Mutating a minibinder against a 4Fe-4S dicluster protein

The target is a 4Fe-4S dicluster domain-containing protein from Eubacteriales.

Target sequence: MSANKTHPWTILLECRQQIPCDPCTTACKTGAITMEHLTDCPTFHPEKCVGCKLCVAACPGQAIFFQVPDAGDGQATVTFPYEYLPLPVVGQEVSAVDAFGQPVCAAVVDAVEQRPAFDRTALVTLRFPAEYREQVRFLKRLTREVG

Starting minibinder: HRITVLLAELAAAAERVEVRPEERELLRAAVEKIRGMFRKALRRGPIPENPNRFRIIVEYSRALLRRLPLPRPALRELERALDPIEREVAARTA

All structures and binding effects described here come from computation, and none has been measured.

The first mutant, Arg43Asn, is predicted to diminish binding sharply. Arg43, on the binder's second helix, only grazes the target's Ala99 and Phe100, yet with the shorter, neutral asparagine the complex cannot be modelled reliably. So light a contact does not explain so large a loss. The starting sequence remains the working design.

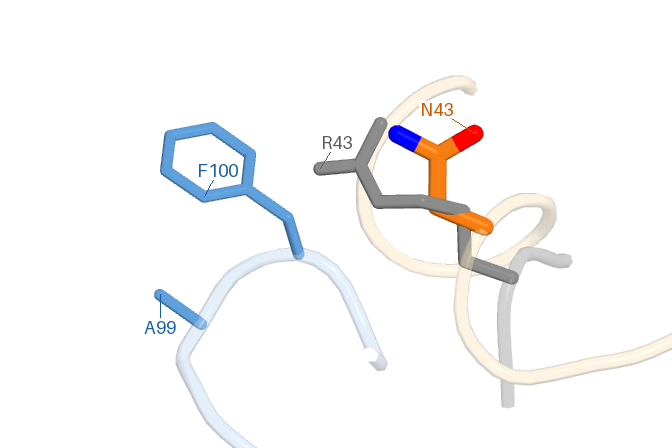
Arg43Asn beside target Ala99 and Phe100, with the old side chain gray, the new one orange and target residues blue. In every panel, a dashed line is a polar contact in that particular model; the description keeps to bonds found in a majority of the models.

Glu49Asp underperforms in silico and is dropped. This glutamate, in the loop between binder helices 2 and 3, has no stable partner, while the aspartate forms a salt bridge with target Arg144. However, binder Pro46 and Arg53 lose hydrogen bonds to target Tyr84 and Ala57, and binder Ile57 leaves target Pro60. Those losses may outweigh the new charge pair.

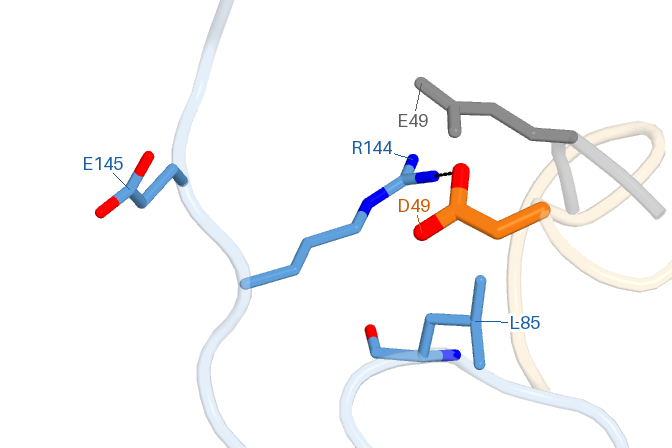
Glu49Asp with target Leu85, Arg144 and Glu145.

With Lys33Met/Lys40Arg/Ile56His, predicted affinity falls steeply, and no dependable binding mode emerges. In the working design, Lys33 lies against target Ile19, Lys40 hydrogen-bonds to the backbone of target Gly61 and Gln62, and Ile56 rests on target Pro60. Arginine may not reproduce the lysine's geometry, and histidine is more polar than isoleucine, but the effects cannot be separated.

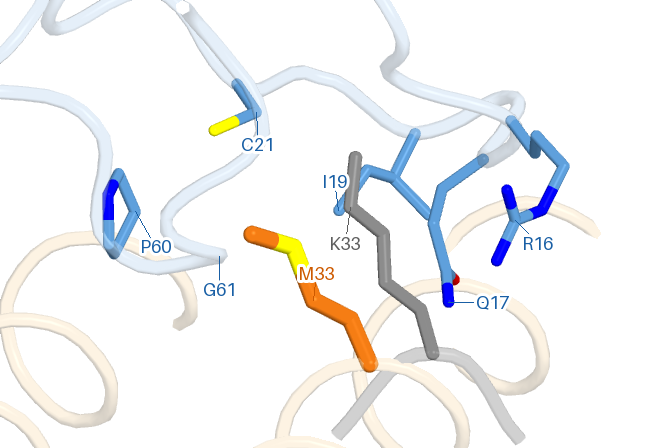
Lys33Met near target Gln17, Ile19, Pro60 and Gly61.

Lys33Ala/Ile57Ser/Tyr60Arg is a much poorer predicted binder, with an uncertain placement on the target. It shortens the side chains that meet target Ile19 and Pro60, and puts a charge where the binder's Tyr60 ring covers target Cys21 and Pro60. Stripping this much nonpolar contact is a plausible cause.

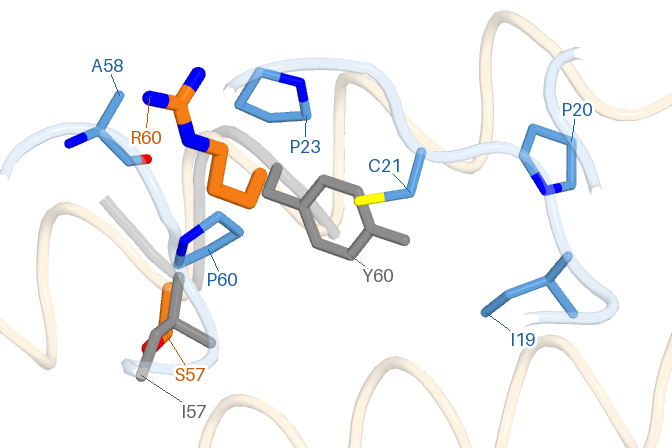
Tyr60Arg and Ile57Ser laid onto the earlier pose, with target Pro20, Cys21, Pro23 and Pro60.

For Asn52His/Phe54Tyr/Tyr60Phe, all on helix 3, the predicted effect is negative. His52 keeps the asparagine's hydrogen bond to the target's Asp119 backbone but loses those to Glu83 and Thr121. Phe60 gives up the hydroxyl's bond to the target's Pro20 backbone and gains contact with Pro23, while position 54 has no steady target contact either way. Binder Arg53 also loses its bond to target Ala57 and its contact with Pro81, so a disturbed polar network may be responsible.

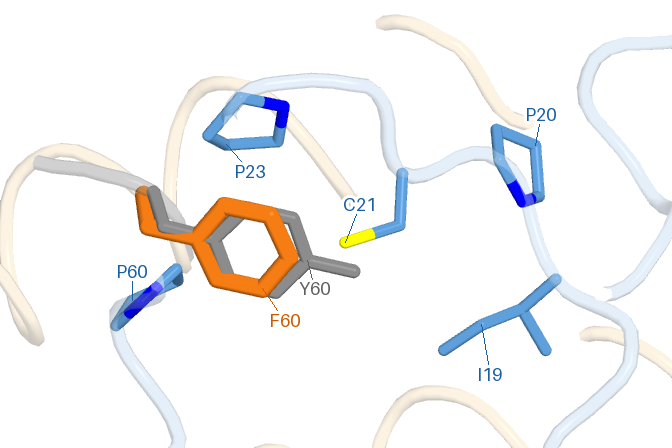
Tyr60Phe among target Ile19, Pro20, Cys21, Pro23 and Pro60.

Leu26Met/Arg43Leu/Glu49Leu underperforms badly in silico and yields no trustworthy complex. Binder Leu26 only brushes target Ile19, and the other two positions contribute little direct contact, so the contacts leave this unexplained. Arg43 has now been replaced in two heavy predicted losses, which is a reason for caution there.

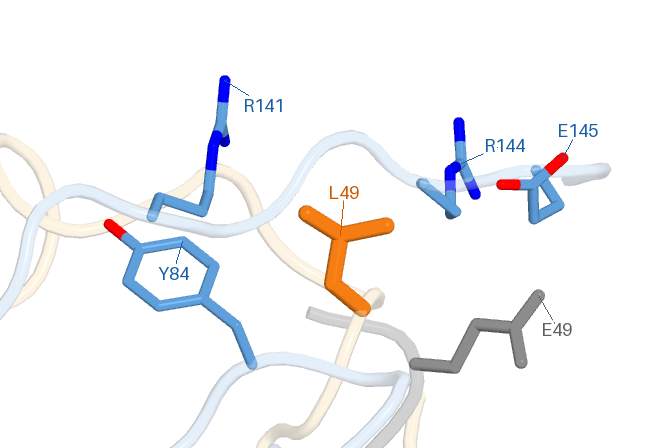
Glu49Leu near target Tyr84, Arg141, Arg144 and Glu145.

Arg53Asn is predicted to diminish binding severely, and the model no longer settles on an arrangement. From helix 3, Arg53 hydrogen-bonds to the backbone of target Ala57 and Cys59, lies against Gln62 and Pro81, and forms a salt bridge with Glu83. Asparagine probably lacks both the reach and the charge to tie these together.

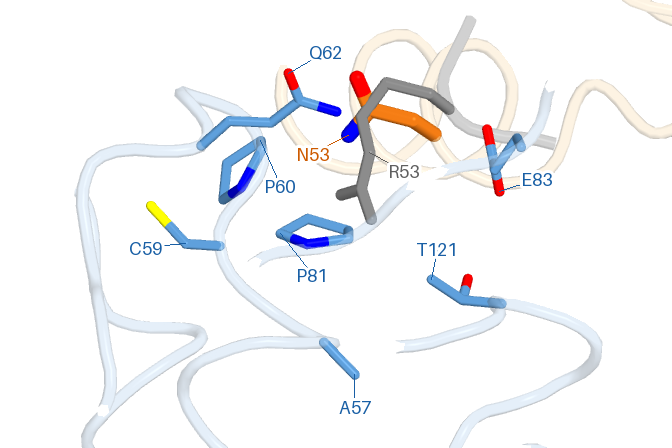
Arg53Asn with target Ala57, Cys59, Gln62, Pro81 and Glu83.

Asn52His on its own is a far poorer predicted binder, without a reliable docked structure. In this working design, the asparagine hydrogen-bonds to target Glu83, Thr121 and the Asp119 backbone. A bulkier ring may not fit that network in these surroundings, although the earlier triple mutant carrying it lost less ground.

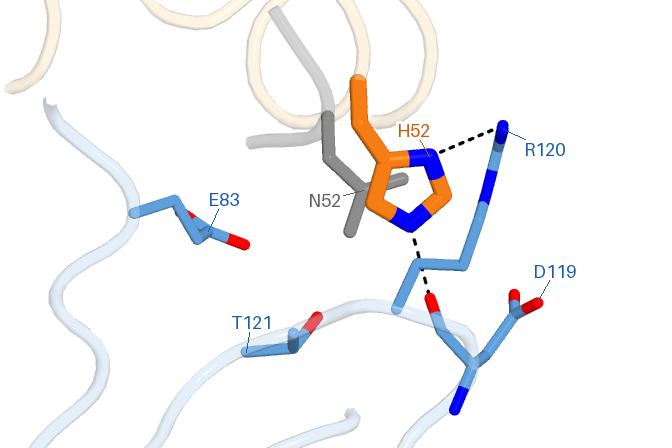
Asn52His with target Glu83, Asp119, Arg120 and Thr121.

Predicted affinity falls a long way with Met37Ile/Arg55Lys/Ile57Trp, and the binder's position becomes uncertain. Binder Met37 and Ile57 both touch target Pro60, and Arg55 pairs with target Asp119. Lysine keeps the charge, so crowding around the proline by a branched isoleucine and a large tryptophan is a reasonable guess, though untested separately.

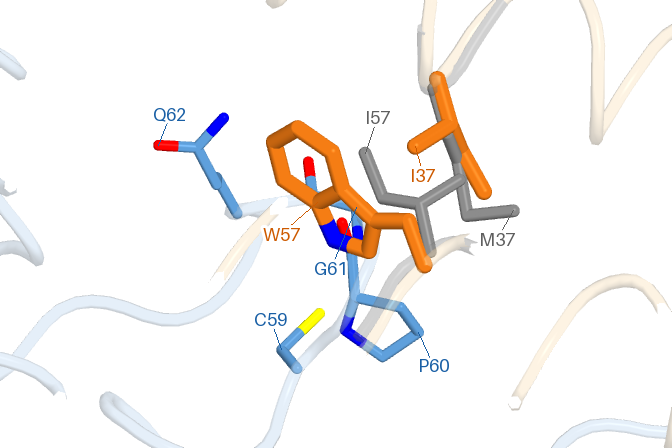
Met37Ile and Ile57Trp laid onto the earlier pose, with target Cys59, Pro60, Gly61 and Gln62.

Gly45Arg has a strongly negative predicted effect and gives no credible bound structure. Gly45 sits in the loop after helix 2, where its backbone hydrogen-bonds to target Tyr84. Glycine allows backbone angles that other residues resist, so arginine may distort the turn or simply lack room.

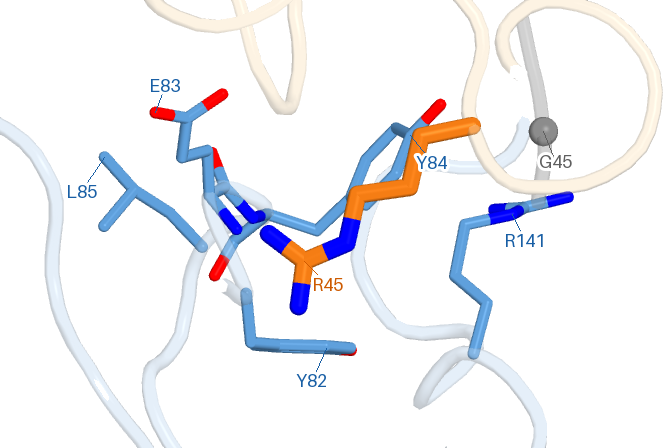
Gly45Arg laid onto the earlier pose, with target Glu83, Tyr84, Leu85 and Arg141.

Pro48Tyr underperforms in silico, so the working design is still the starting sequence. The loop proline rests against target Tyr84, whereas the tyrosine finds no lasting partner. Binder Glu49 gains a salt bridge to target Arg141, but Pro46 loses its bond to Tyr84 and Lys40 slips off target Phe138. The rigid proline may help shape this loop.

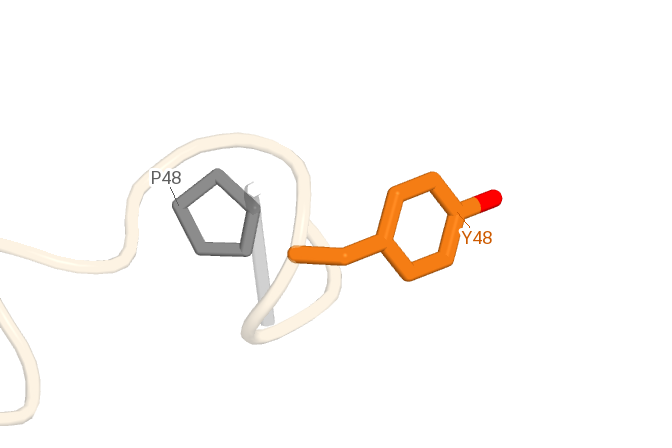
Pro48Tyr, with the old binder laid onto the new pose and no target residue near enough to draw.

Arg44Leu/Ile56Met/Tyr60Phe is predicted to boost binding and becomes the working design. Leu44, on helix 2, keeps the contact with target Phe138 but loses a backbone hydrogen bond to Arg141, which binder Pro46 now touches. Met56 meets target Ala58 in place of Pro60, and Phe60 again trades the Pro20 hydrogen bond for contact with Pro23. Binder Arg53 shifts a backbone partner from target Ala57 to Pro60. Nonpolar side chains seem to suit these nonpolar patches, but no one mutation can take the credit, and Tyr60Phe also appeared in a losing mutant.

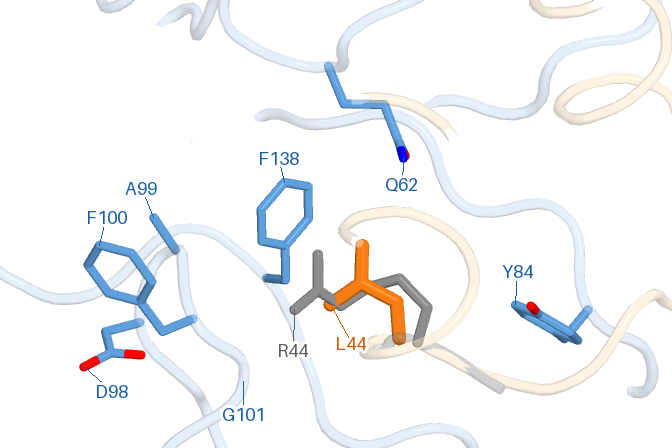
Arg44Leu near target Gln62, Tyr84, Phe100 and Phe138.

Against this new working design, Lys33Val/Lys40Trp/Glu59Arg is a much poorer predicted binder. Val33 still touches target Ile19, and Arg59 merely skims target Asp119. Trp40 lies against target Phe100, giving up the lysine's bonds to the Gly61 and Gln62 backbone, while binder Met37, Arr53 and Leu64 also lose contacts. Losing the lysine's anchoring is the likeliest explanation, though it is not isolated.

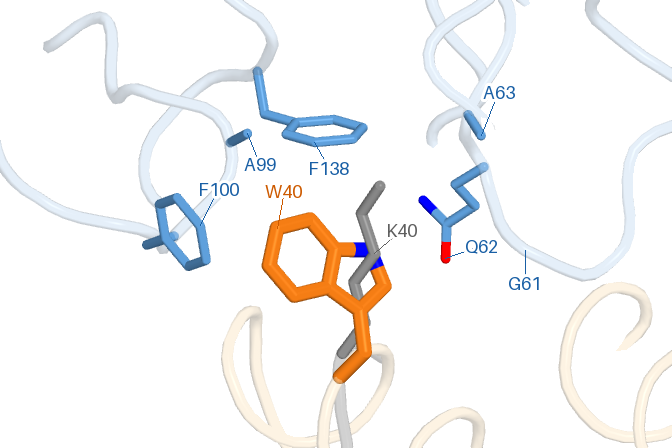
Lys40Trp with target Gly61, Gln62, Phe100 and Phe138.

Asn52His, tried on the updated working design, outperforms it in silico and is kept. Here the asparagine already lacks its bond to target Glu83. Histidine preserves the bonds to target Thr121 and the Asp119 backbone, stays against Arg120, and adds contact with Asp119. The same mutation was strongly unfavorable in the starting sequence, so its value depends on context. Perhaps it now has less to disrupt.

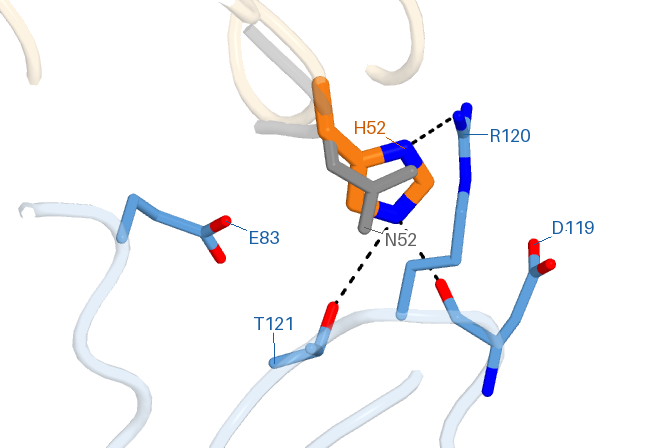
Asn52His in the updated design, with target Glu83, Asp119, Arg120 and Thr121.

Phe60Lys/Leu64Lys/Leu68Gln is predicted to diminish binding greatly, and the binder shifts on the target. The original residues, along helix 3 and just past it, cover target Ile19, Pro20, Cys21, Pro23 and Pro60. Lys60 hardly reaches Pro23, and Gln68 has no stable contact. Lys64 does gain a salt bridge to target Asp22, but that appears to be poor compensation for the lost hydrophobic surface.

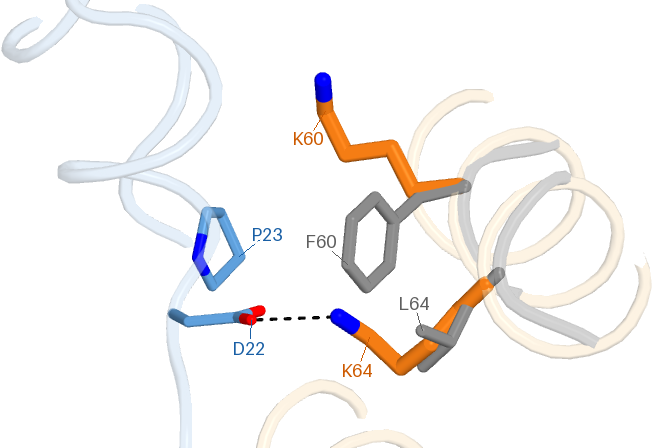
Phe60Lys and Leu64Lys by target Asp22 and Pro23, with the old binder laid onto the new pose.

With Arg53Tyr, predicted affinity falls sharply and no convincing complex forms. The arginine here bonds to the backbone of target Cys59 and Pro60 and pairs with Glu83. Tyrosine is large but fares badly just as asparagine did, suggesting that the site needs arginine's charged, hydrogen-bonding tip and that bulk alone is not enough.

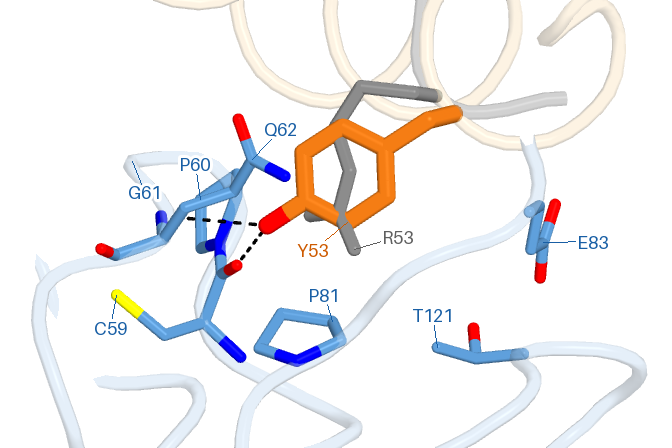
Arg53Tyr with target Cys59, Pro60, Gln62, Pro81 and Glu83.

Ala29Phe has a positive predicted effect and joins the working design. The alanine on helix 2 is scarcely in contact with target Gln17 and Ile19, while the ring reaches Gln18, plausibly filling space at the interface edge. Farther away, target Tyr84 exchanges hydrogen bonds with binder Gly45 and Pro46 for one with Ala41 and contact with Leu44. Binder Glu49 also gains a backbone bond to target Leu85, so the benefit may not all be local.

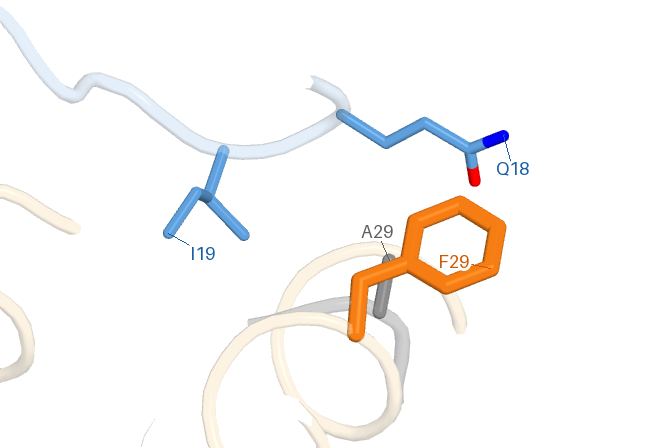
Ala29Phe beside target Gln18 and Ile19.

Phe29Tyr/Ile57Leu/Arg67Asp underperforms heavily in silico, leaves the binding mode unresolved and is discarded. Binder Arg67 had bonded to the target's Pro20 backbone and formed a salt bridge with Asp22, so aspartate would set like charges together. That looks more damaging than adding a hydroxyl near target Gln18 or reshaping a marginal contact with Pro60, but the three are not tested apart.

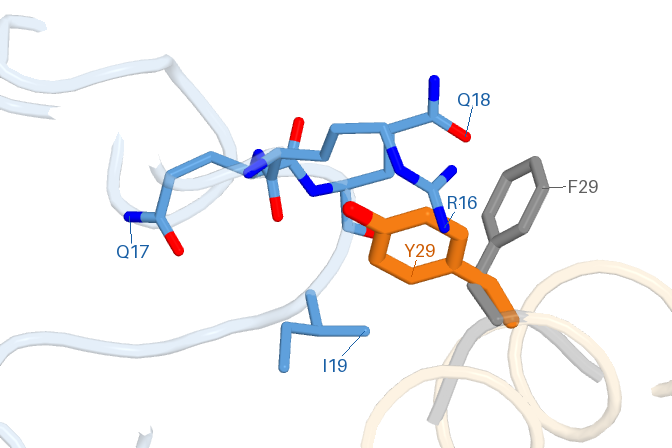
Phe29Tyr laid onto the earlier pose, with target Arg16, Gln17, Gln18 and Ile19.

The best design overall carries Ala29Phe/Arg44Leu/Asn52His/Ile56Met/Tyr60Phe. It is a far better predicted binder than the start, and its interface is modelled with confidence.

Final sequence: HRITVLLAELAAAAERVEVRPEERELLRFAVEKIRGMFRKALRLGPIPENPHRFRMIVEFSRALLRRLPLPRPALRELERALDPIEREVAARTA

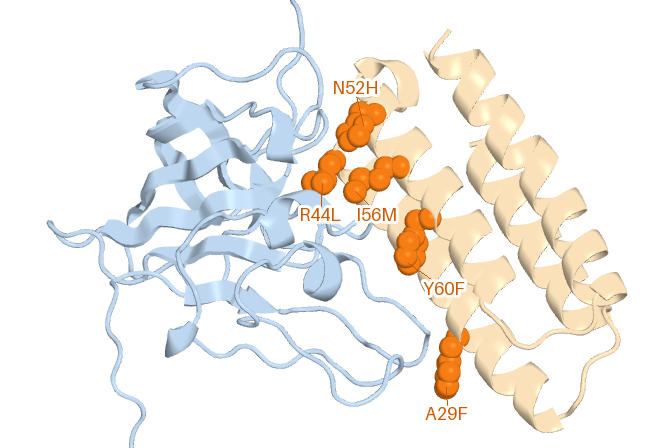
The final complex, with the target pale blue, the binder pale orange and the side chains that differ from the start as orange spheres.

For this target, the predictions favor nonpolar cover over Ile19, Pro20, Cys21, Pro23, Ala58 and Pro60, supplied by binder Met37, Met56, Phe60, Leu64 and Leu68, with Lys33 lying along Ile19. They also favor binder Phe29 against target Gln18 and binder Leu44 against target Tyr84 and Phe138.

Among polar residues, the clearest preference is for binder Arg53, linking target Glu83 to the Cys59 and Pro60 backbone. Binder Lys40 at the target's Gly61 and Gln62 backbone and binder Arg67 opposite target Asp22 also look worth keeping, though both were changed only alongside other mutations. Binder His52 suits target Asp119 to Thr121, but was favored only after Leu44, Met56 and Phe60 were in place.

The predictions argue against replacing binder Arg43, Gly45 or Pro48, shortening Glu49, or putting polar and charged side chains on the hydrophobic face of helix 3. A new salt bridge does not by itself signal higher predicted affinity, since several mutants gain one while losing established contacts and come out worse.